The target was an HPt domain-containing protein from Thiotrichales.

Target sequence: MMNILNEPSLDNAALAALKEATEEMFPEIIAVYLEDTPKRLALLQMAFDKNDIKAIQEEAHCLKGSSSNIGVLKLSKIFGEIERLSKNGTITNQNEYIQHAFSEFGHIQKSLIDFT

Starting antibody Fv, numbered sequentially along each chain: VH: DVQLQESGPSLVKPSQTLSLTCSVTGDSVSLHEWSWIRKFPGNRLEYMGYVNEKGESGYNPSLKSRISITRDTSKNQYYLDLNSVTTEDTATYYCANEDFDYWGQGTLVTVSA VL: DIVLTQSPATLSVTPGNSVSLSCRASQSVLGFLHWYQQKSHESPRLLIKFAMARNSGIPSRFSGSGSGTDFTLSINSVETEDFGMYFCQQSYGGPITFGGGTKLEIK

In silico complex, binder last:
């Protein structure tokens, strides 16, 4: 977790490249991410609360993919670590991981909107 | 755990500068964004602004010409300065962390002649 | 500024009954809506973040729902310690803003 927390929040080059490639669609791509992510984070939190390892794995996988696709770098790595640990059957302090994910998501929201 | 505590005067005269300190323990002011919020008589809450981990500040536009939020990382404190106060600035002032899951106890500041 | 309108202003309830508190935004805030409790002489306490996610240590009788402009905080089987003020807050756009609050009081 500590090495992940030192990662940059955003891959600015990836975001800029996506913006150039998608042009007028870029704001909608960001809006969909910002709308969907909190819903999936809540589902991930529920899965942690229930100790539902399969649900943790599924939600973390989806969150990793959507974050990676747009260059939300630190979140993608947090979700990747959650997915890896759930696949290996290794259980860690679930509140620590999910707390960091919520905090990071709130932190980057303005930066993502500003890119549009 | 993180603790925040406001300190400063409880009475300020109109036209003066209201200056408050937030002392943080259990976390580093240099690593996160920190905010000031105030609550007016009648239960209306107003977000005032922040100072972030880069030392950059942002302010509610309603206050932009009168407000300054700064920090001192060596003391693990951050500060609110509100210039040219009027009786309308009478409120309980809170400091809070970025996620608003830790708040100070609040300090009532009365602006009165 | 995004205006958050909370209703009702006051809600009287007998402990053990369930209640719903409303927060309506003047424009969409997506899921960037959070709920707080504030008891007399205390600081606000974060209950629900991002519309639906309970904060650490918040009892399961508290739940949040909604997206866009209409949001609800539900309290199943109200306890005596639940009486106090409840505020919603948006973090989506413009300056952060809070609702005017709902007072939950004993009937």
């Amino acid at each position: 977790m500590m090495n992940i927390l030192n990662e940059p929040s955003l891959d600015n080059a990836a975001l800029a490249a996506l913006k150039e490639a998608t042009e007028e669609m870029f704001p909608e791509i960001i809006a969909v991410y910002l709308e969907d992510t909190p819903k999936r984070l809540a589902l991930l939190q529920m899965a942690f609360d229930k100790n539902d390892i399969k649900a943790i794995q599924e939600e973390a996988h989806c969150l990793k993919g959507s974050s990676s696709n747009i260059g939300v770098l630190k979140l993608s790595k947090i979700f990747g670590e959650i997915e890896r640990l759930s696949k290996n059957g290794t259980i860690t302090n679930q509140n620590e991981y999910i707390q960091h994910a919520f905090s990071e998501f709130g932190h980057i929201q303005k930066s993502l909107i500003d890119f549009t | 755990d993180v603790q925040l505590q406001e300190s400063g005067p409880s009475l300020v005269k109109p036209s003066q500068t209201l200056s408050l300190t937030c002392s943080v323990t259990g976390d580093s002011v240099s690593l996160h964004e920190w905010s000031w919020i105030r609550k007016f008589p009648g239960n209306r809450l107003e977000y005032m602004g922040y100072v972030n981990e880069k030392g950059e500040s942002g302010y509610n536009p309603s206050l932009k010409s009168r407000i300054s939020i700064t920090r001192d990382t060596s003391k693990n404190q951050y500060y609110l300065d509100l210039n040219s106060v009027t009786t309308e600035d009478t409120a309980t002032y809170y400091c809070a962390n970025e996620d608003f899951d830790y708040w100070g106890q609040g300090t009532l500041v009365t602006v009165s002649a | 500024d995004i205006v958050l309108t909370q209703s009702p202003a006051t809600l009287s309830v007998t402990p053990g009954n369930s209640v719903s508190l409303s927060c309506r935004a003047s424009q969409s805030v997506l899921g960037f809506l959070h709920w707080y409790q504030q008891k007399s002489h205390e600081s606000p306490r974060l209950l629900i973040k991002f519309a639906m996610a309970r904060n650490s240590g918040i009892p399961s009788r508290f739940s949040g729902s909604g997206s866009g402009t209409d949001f609800t905080l539900s309290i199943n089987s109200v306890e005596t310690e639940d009486f106090g003020m409840y505020f919603c807050q948006q973090s989506y756009g413009g300056p952060i803003t809070f609702g005017g609050g709902t007072k939950l009081e004993i009937k």

All structures and binding effects described here were predicted by computation rather than measured.

The first candidate changed light-chain Leu30 to Phe and Lys49 to Tyr, and was predicted to impair binding severely. Leu30 had rested against target Leu34 and Glu35, and the framework residue Lys49 against target Phe102. The rings may have been too bulky, but the complex could not be modelled reliably, leaving their contacts unknown. The starting design remained the baseline.

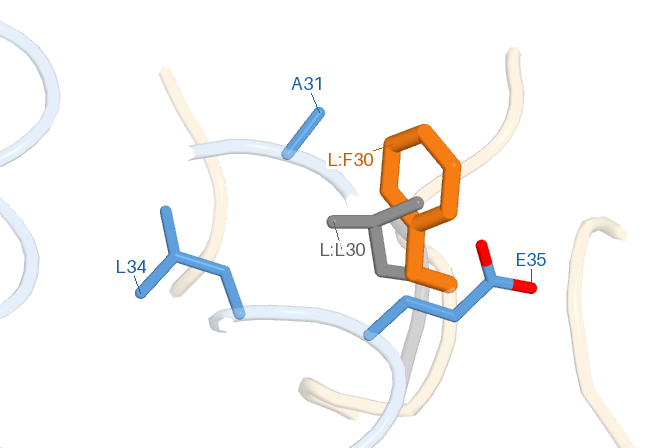
Light-chain Leu30 to Phe, overlaid on the baseline pose near target Ala31, Leu34 and Glu35, with the old side chain gray, the new orange and the target blue. The close-ups each come from a single predicted structure, whose polar contacts are dashed; only those that persist from model to model count as bonds in the text.

With heavy-chain Glu98 to Ser and light-chain Lys49 to Arg and Tyr92 to Ser, computed binding went down sharply. Glu98 had hydrogen-bonded to and packed against target His107, while Tyr92 had covered target Ile113. No dependable pose emerged, though serine was plausibly too short for either role.

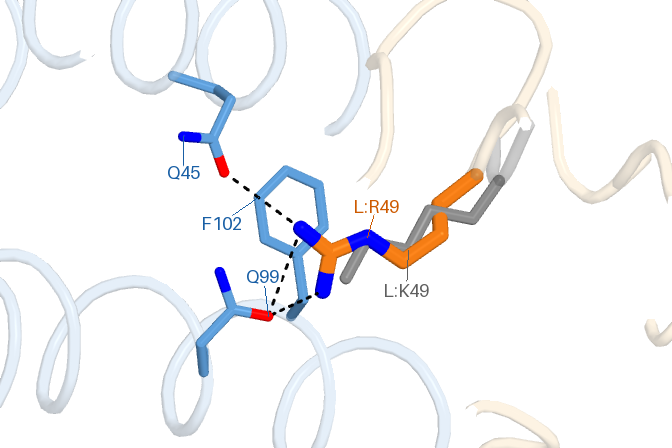
Light-chain Lys49 to Arg beside target Gln45, Gln99 and Phe102.

Heavy-chain Glu98 to Asp, together with light-chain Lys49 to Asn and Arg54 to Gly, was predicted to be very harmful. The new arrangement was uncertain. Glycine could not replace Arg54's salt bridge to target Asp49, and aspartate, though still acidic, may have fallen short of target His107.

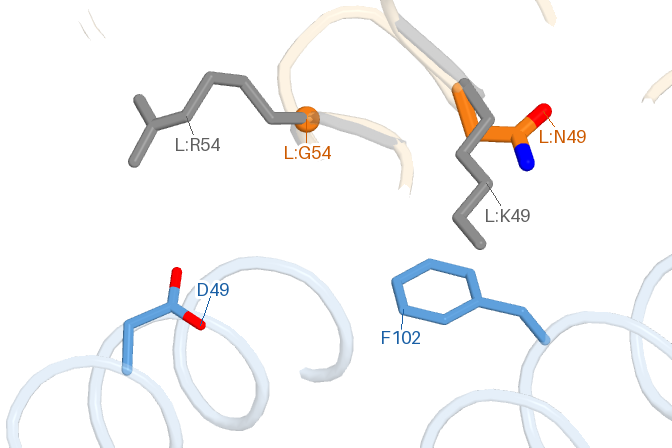
Light-chain Lys49 to Asn and Arg54 to Gly, overlaid on the baseline pose near target Asp49 and Phe102.

Changing heavy-chain Glu53 to Arg and light-chain Leu30 to Arg was predicted to diminish binding greatly. Glu53 had only grazed target His107. Arg30 might have paired with target Glu35, but would also have put a charge beside nonpolar target Leu34. Without a trustworthy model, the cause stayed open.

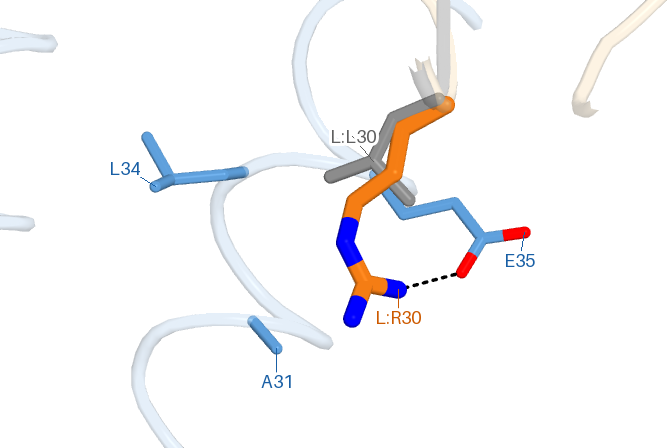
Light-chain Leu30 to Arg beside target Ala31, Leu34 and Glu35.

Light-chain Phe50 to Val and Tyr92 to Ile sent computed binding far down. Phe50 had nestled among target Pro38, Phe102 and Phe105, a nonpolar cluster well suited to an aromatic ring. Valine probably could not fill that space, although the candidate's own contacts were unresolved.

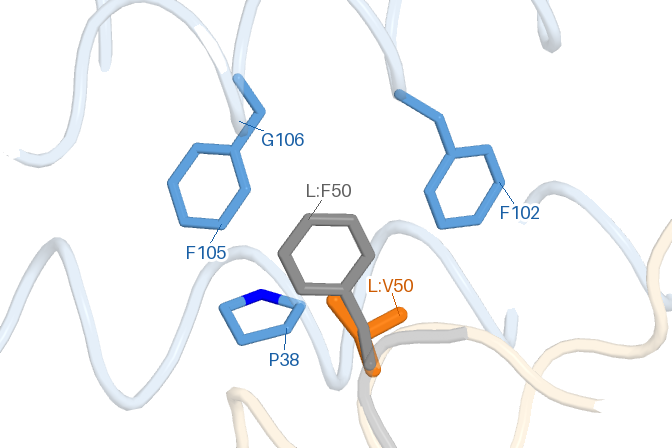
Light-chain Phe50 to Val, overlaid on the baseline pose near target Pro38, Phe102, Phe105 and Gly106.

The next candidate, light-chain Phe32 to Glu and Arg54 to Asn, was predicted to impair binding badly. It could not be placed with confidence. Likely costs were a carboxylate where Phe32 had packed against target Leu34, Phe105 and Gln109, and the loss of the charge that paired with target Asp49.

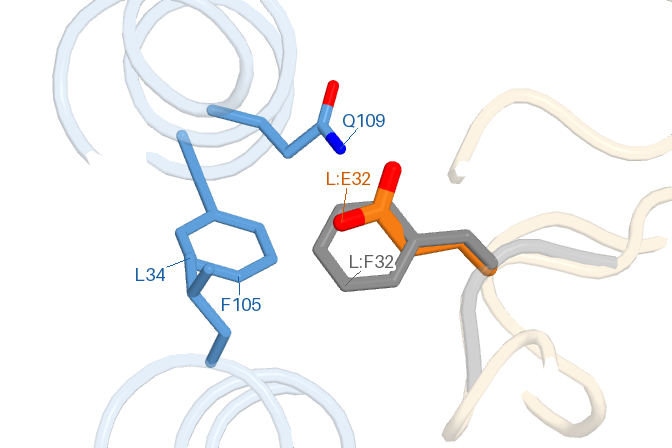
Light-chain Phe32 to Glu, overlaid on the baseline pose near target Leu34, Phe105 and Gln109.

Heavy-chain Asp101 to Ser, with light-chain Tyr92 to Trp and Gly94 to Ser, was predicted to boost binding greatly. In CDR-L3, Trp92 kept tyrosine's backbone hydrogen bond to target Gln109 and its contact with Ile113, and added packing against target Leu34 and Gln109. Neither serine made steady contact, and heavy-chain Asp99 stopped packing against target Ser103. The broader indole ring was the likeliest source of the gain, though it was not tested alone. This candidate became the baseline.

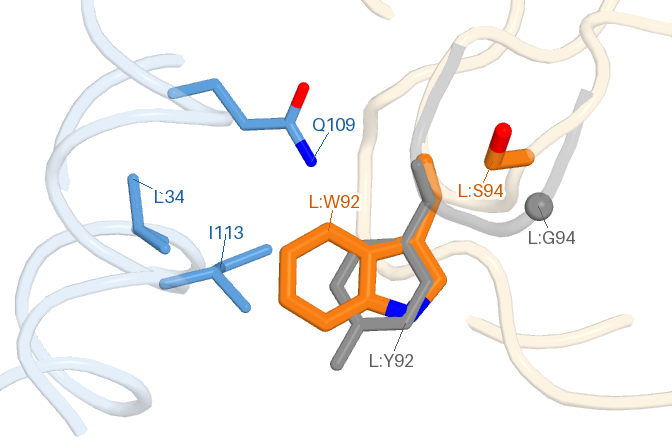
Light-chain Tyr92 to Trp and Gly94 to Ser, with target Leu34, Gln109 and Ile113.

After heavy-chain Asp99 to Asn and light-chain Gly31 to Asp and Ser56 to Arg, computed binding went down steeply. Asp99 had hydrogen-bonded to target Ser103, while the other two had little or no contact. No reliable pose explained the loss, though Asp31 might have repelled nearby target Glu35.

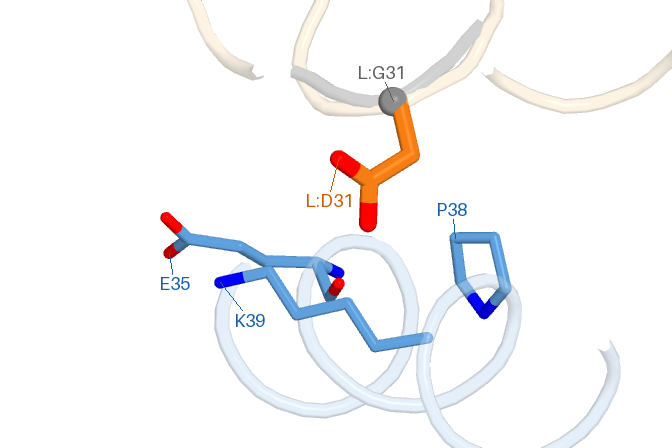
Light-chain Gly31 to Asp, overlaid on the baseline pose near target Glu35, Pro38 and Lys39.

Combining heavy-chain Glu53 to Lys with light-chain Phe50 to Leu and Ala53 to Arg was predicted to be highly harmful. The new contacts were indeterminate. Leucine, like valine, lacked the flat face of Phe50, and arginine may have crowded the spot where Ala53 met target Ala42 and Phe102.

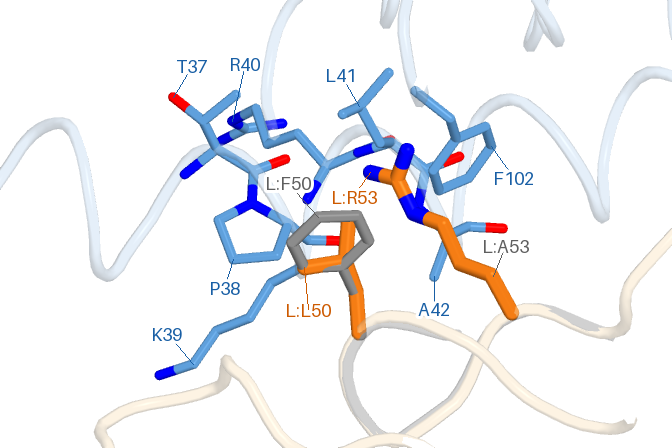
Light-chain Phe50 to Leu and Ala53 to Arg, overlaid on the baseline pose near target Thr37 through Ala42 and Phe102.

Heavy-chain Lys54 to Asn, alongside light-chain Asn55 to Glu and Trp92 to Tyr, was predicted to diminish binding. The first two positions had no steady contact before or after. Tyrosine gave up the packing against target Leu34 and Gln109, and new hydrogen bonds, from heavy-chain Glu53 to target His107 and from the light-chain Ser91 backbone to target Gln109, apparently did not compensate. This strengthened the case for tryptophan, which stayed.

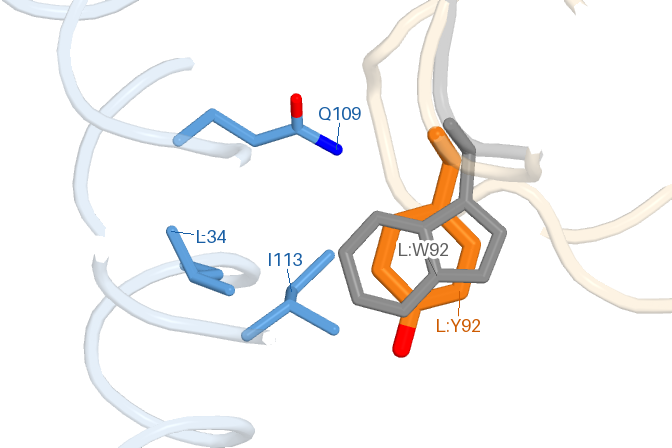
Light-chain Trp92 to Tyr beside target Leu34, Gln109 and Ile113.

A candidate bearing heavy-chain Glu98 to Thr and light-chain Lys49 to Thr and Arg54 to His was predicted to impair binding severely. In this baseline Arg54 only brushed the target, but Lys49 hydrogen-bonded to target Gln99 while lying against Phe102. The pose was unresolved, but threonine probably lacked the reach of either Lys49 or Glu98.

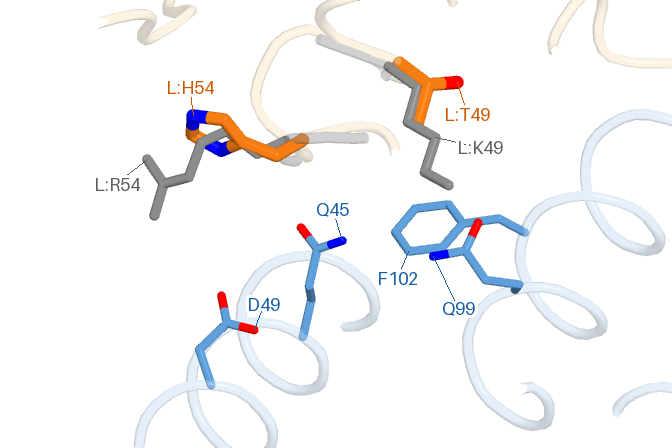
Light-chain Lys49 to Thr and Arg54 to His, with target Gln45, Asp49, Gln99 and Phe102.

Light-chain Leu30 to Ile, Lys49 to Asn and Ser56 to Pro drove computed binding far down, leaving no credible pose. Shortening Lys49 may again have cost its contacts with target Gln99 and Phe102, although isoleucine's branching or proline's rigid backbone could also have contributed.

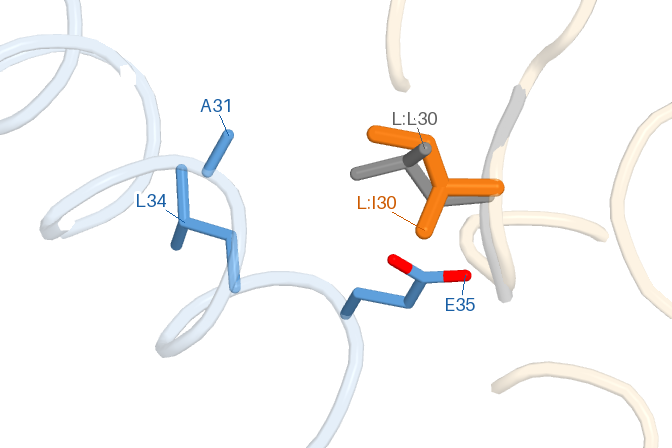
Light-chain Leu30 to Ile, overlaid on the baseline pose near target Ala31, Leu34 and Glu35.

Heavy-chain Asp99 to Gly and light-chain Ser56 to Gly were predicted to be harmless, with no clear gain. Asp99's hydrogen bond to target Ser103 vanished, as did Ser56's faint contact with target Asn95 and Gln99, so both seemed dispensable. The baseline was kept.

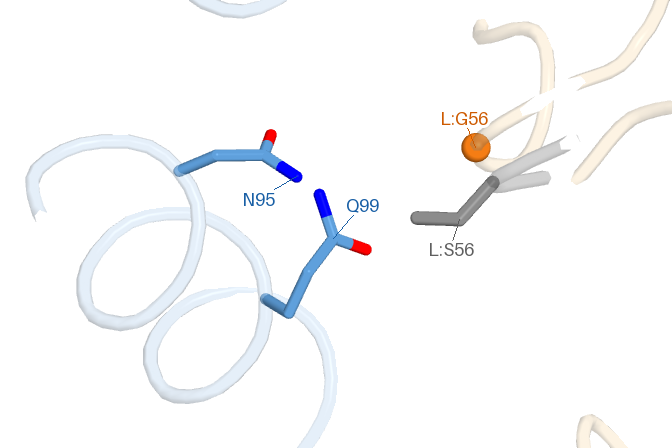
Light-chain Ser56 to Gly beside target Asn95 and Gln99.

With light-chain Leu30 to Met and Phe32 to Leu, computed binding went down sharply. Both original CDR-L1 residues had touched target Leu34, and Phe32 had also reached target Phe105 and Gln109. The replacements could not be positioned reliably, but the result suggested that nonpolar character was insufficient without a matching shape.

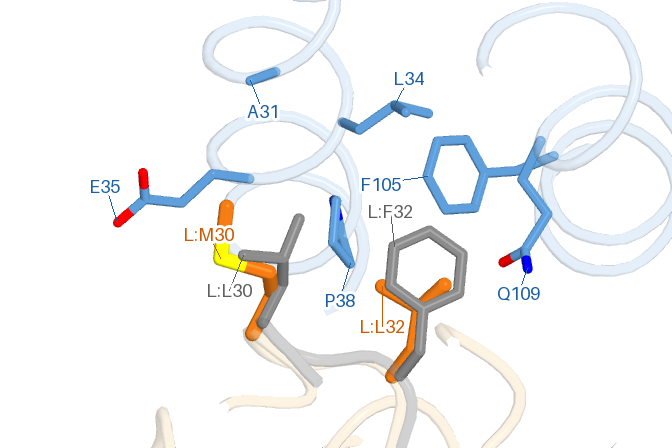
Light-chain Phe32 to Leu and Leu30 to Met, with target Ala31, Leu34, Glu35, Pro38, Phe105 and Gln109.

Heavy-chain Ser30 to Ala and Glu56 to Lys were predicted to be helpful, and both entered the baseline. Neither position held a steady target contact before or after, and light-chain Leu30 lost its packing against target Leu34. The contacts did not explain the gain.

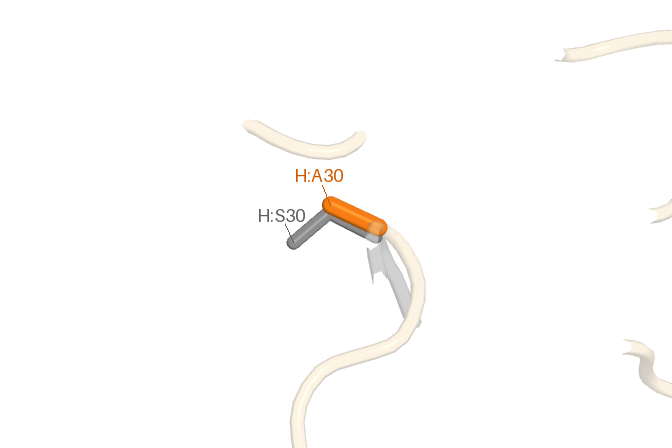
Heavy-chain Ser30 to Ala, with no target residue near enough to draw.

Heavy-chain Glu98 to Tyr, joined by light-chain Leu30 to Trp and Arg54 to Lys, was predicted to diminish binding greatly. The original residues had met target His107, Glu35 and Asp49, respectively. Large rings may have fitted poorly, and lysine may not have reproduced arginine's salt bridge, but the model was too uncertain to tell.

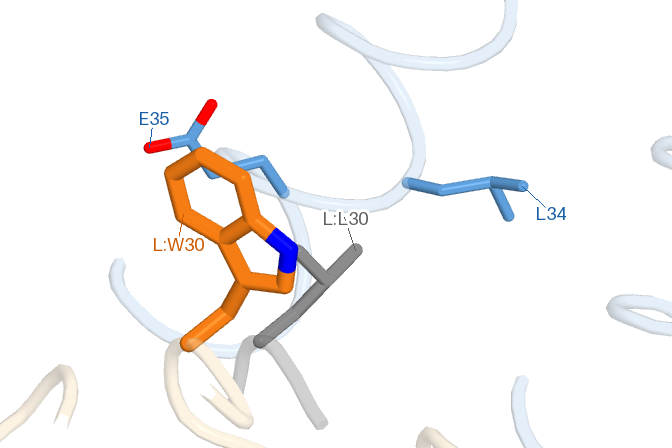
Light-chain Leu30 to Trp beside target Leu34 and Glu35.

Changing heavy-chain Glu33 to Gln and light-chain Met52 to Leu and Gly93 to Arg was predicted to improve binding. Leu52 packed against target Lys39 and Ala42 as methionine had, Gln33 lost a marginal contact with target Lys110, and Arg93 just reached target Ile113. The less flexible leucine may have helped, but these small shifts singled out no cause. All three changes were carried forward.

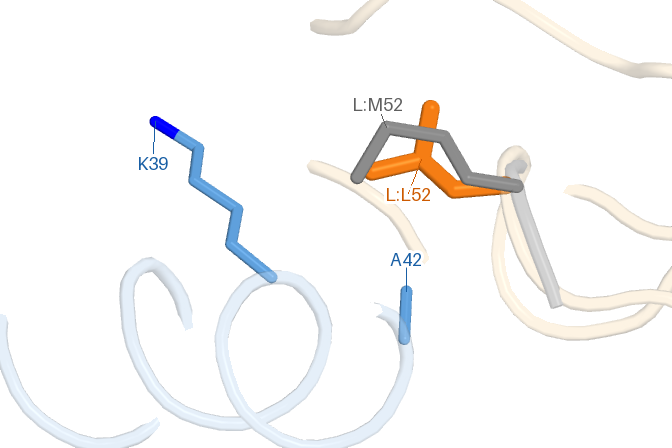
Light-chain Met52 to Leu beside target Lys39 and Ala42.

Heavy-chain Phe100 to Leu and Ser101 to Asp, with light-chain Ile96 to Leu, left computed binding essentially unchanged. None of these positions engaged the target steadily, although heavy-chain Asp99 regained its packing against target Ser103. Tolerance of Asp101 suggested that serine there had mattered little in the earlier gain. These changes were not adopted.

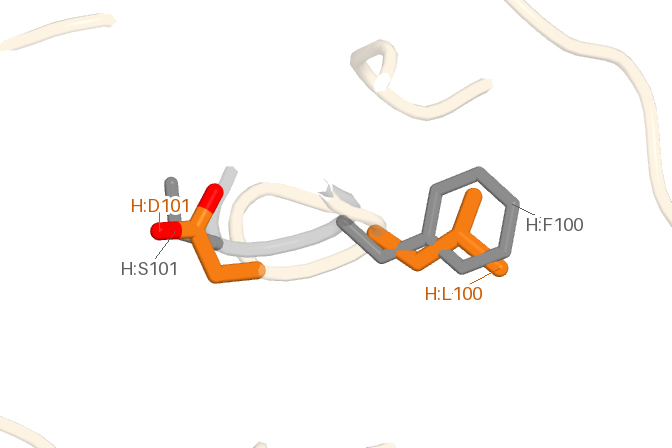
Heavy-chain Phe100 to Leu and Ser101 to Asp, with no target residue near enough to draw.

The best design carried heavy-chain Ser30 to Ala, Glu33 to Gln, Glu56 to Lys and Asp101 to Ser, and light-chain Met52 to Leu, Tyr92 to Trp, Gly93 to Arg and Gly94 to Ser. It was predicted to bind far better than the start, through a confidently modelled interface.

Final sequence: VH: DVQLQESGPSLVKPSQTLSLTCSVTGDSVALHQWSWIRKFPGNRLEYMGYVNEKGKSGYNPSLKSRISITRDTSKNQYYLDLNSVTTEDTATYYCANEDFSYWGQGTLVTVSA VL: DIVLTQSPATLSVTPGNSVSLSCRASQSVLGFLHWYQQKSHESPRLLIKFALARNSGIPSRFSGSGSGTDFTLSINSVETEDFGMYFCQQSWRSPITFGGGTKLEIK

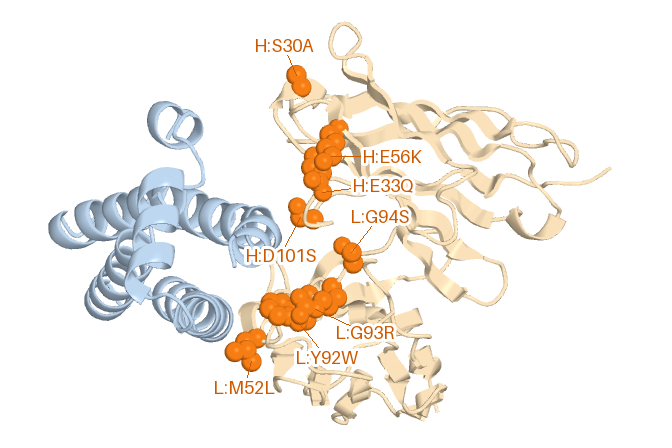
The whole final complex, with the target pale blue, the binder pale orange and side chains that differ from the start as orange spheres.

The predictions favored three light-chain aromatics against the target's helices: Phe32 on target Leu34, Phe105 and Gln109; Phe50 on target Pro38, Phe102 and Phe105; and Trp92 across target Leu34, Gln109 and Ile113. Nonpolar light-chain Leu52 and small Ala53 covered target Ala42. Long charged side chains supplied the polar links, with heavy-chain Glu98 reaching target His107, light-chain Lys49 reaching target Gln99, and light-chain Arg54 pairing with target Asp49. Heavy-chain positions 99 to 101 appeared more forgiving.

The predictions disfavored candidates that traded those rings for smaller or charged residues, replaced the three long polar partners, enlarged light-chain Ala53 or altered light-chain Leu30, even conservatively. Because every candidate combined changes, each preference remained an inference about its position.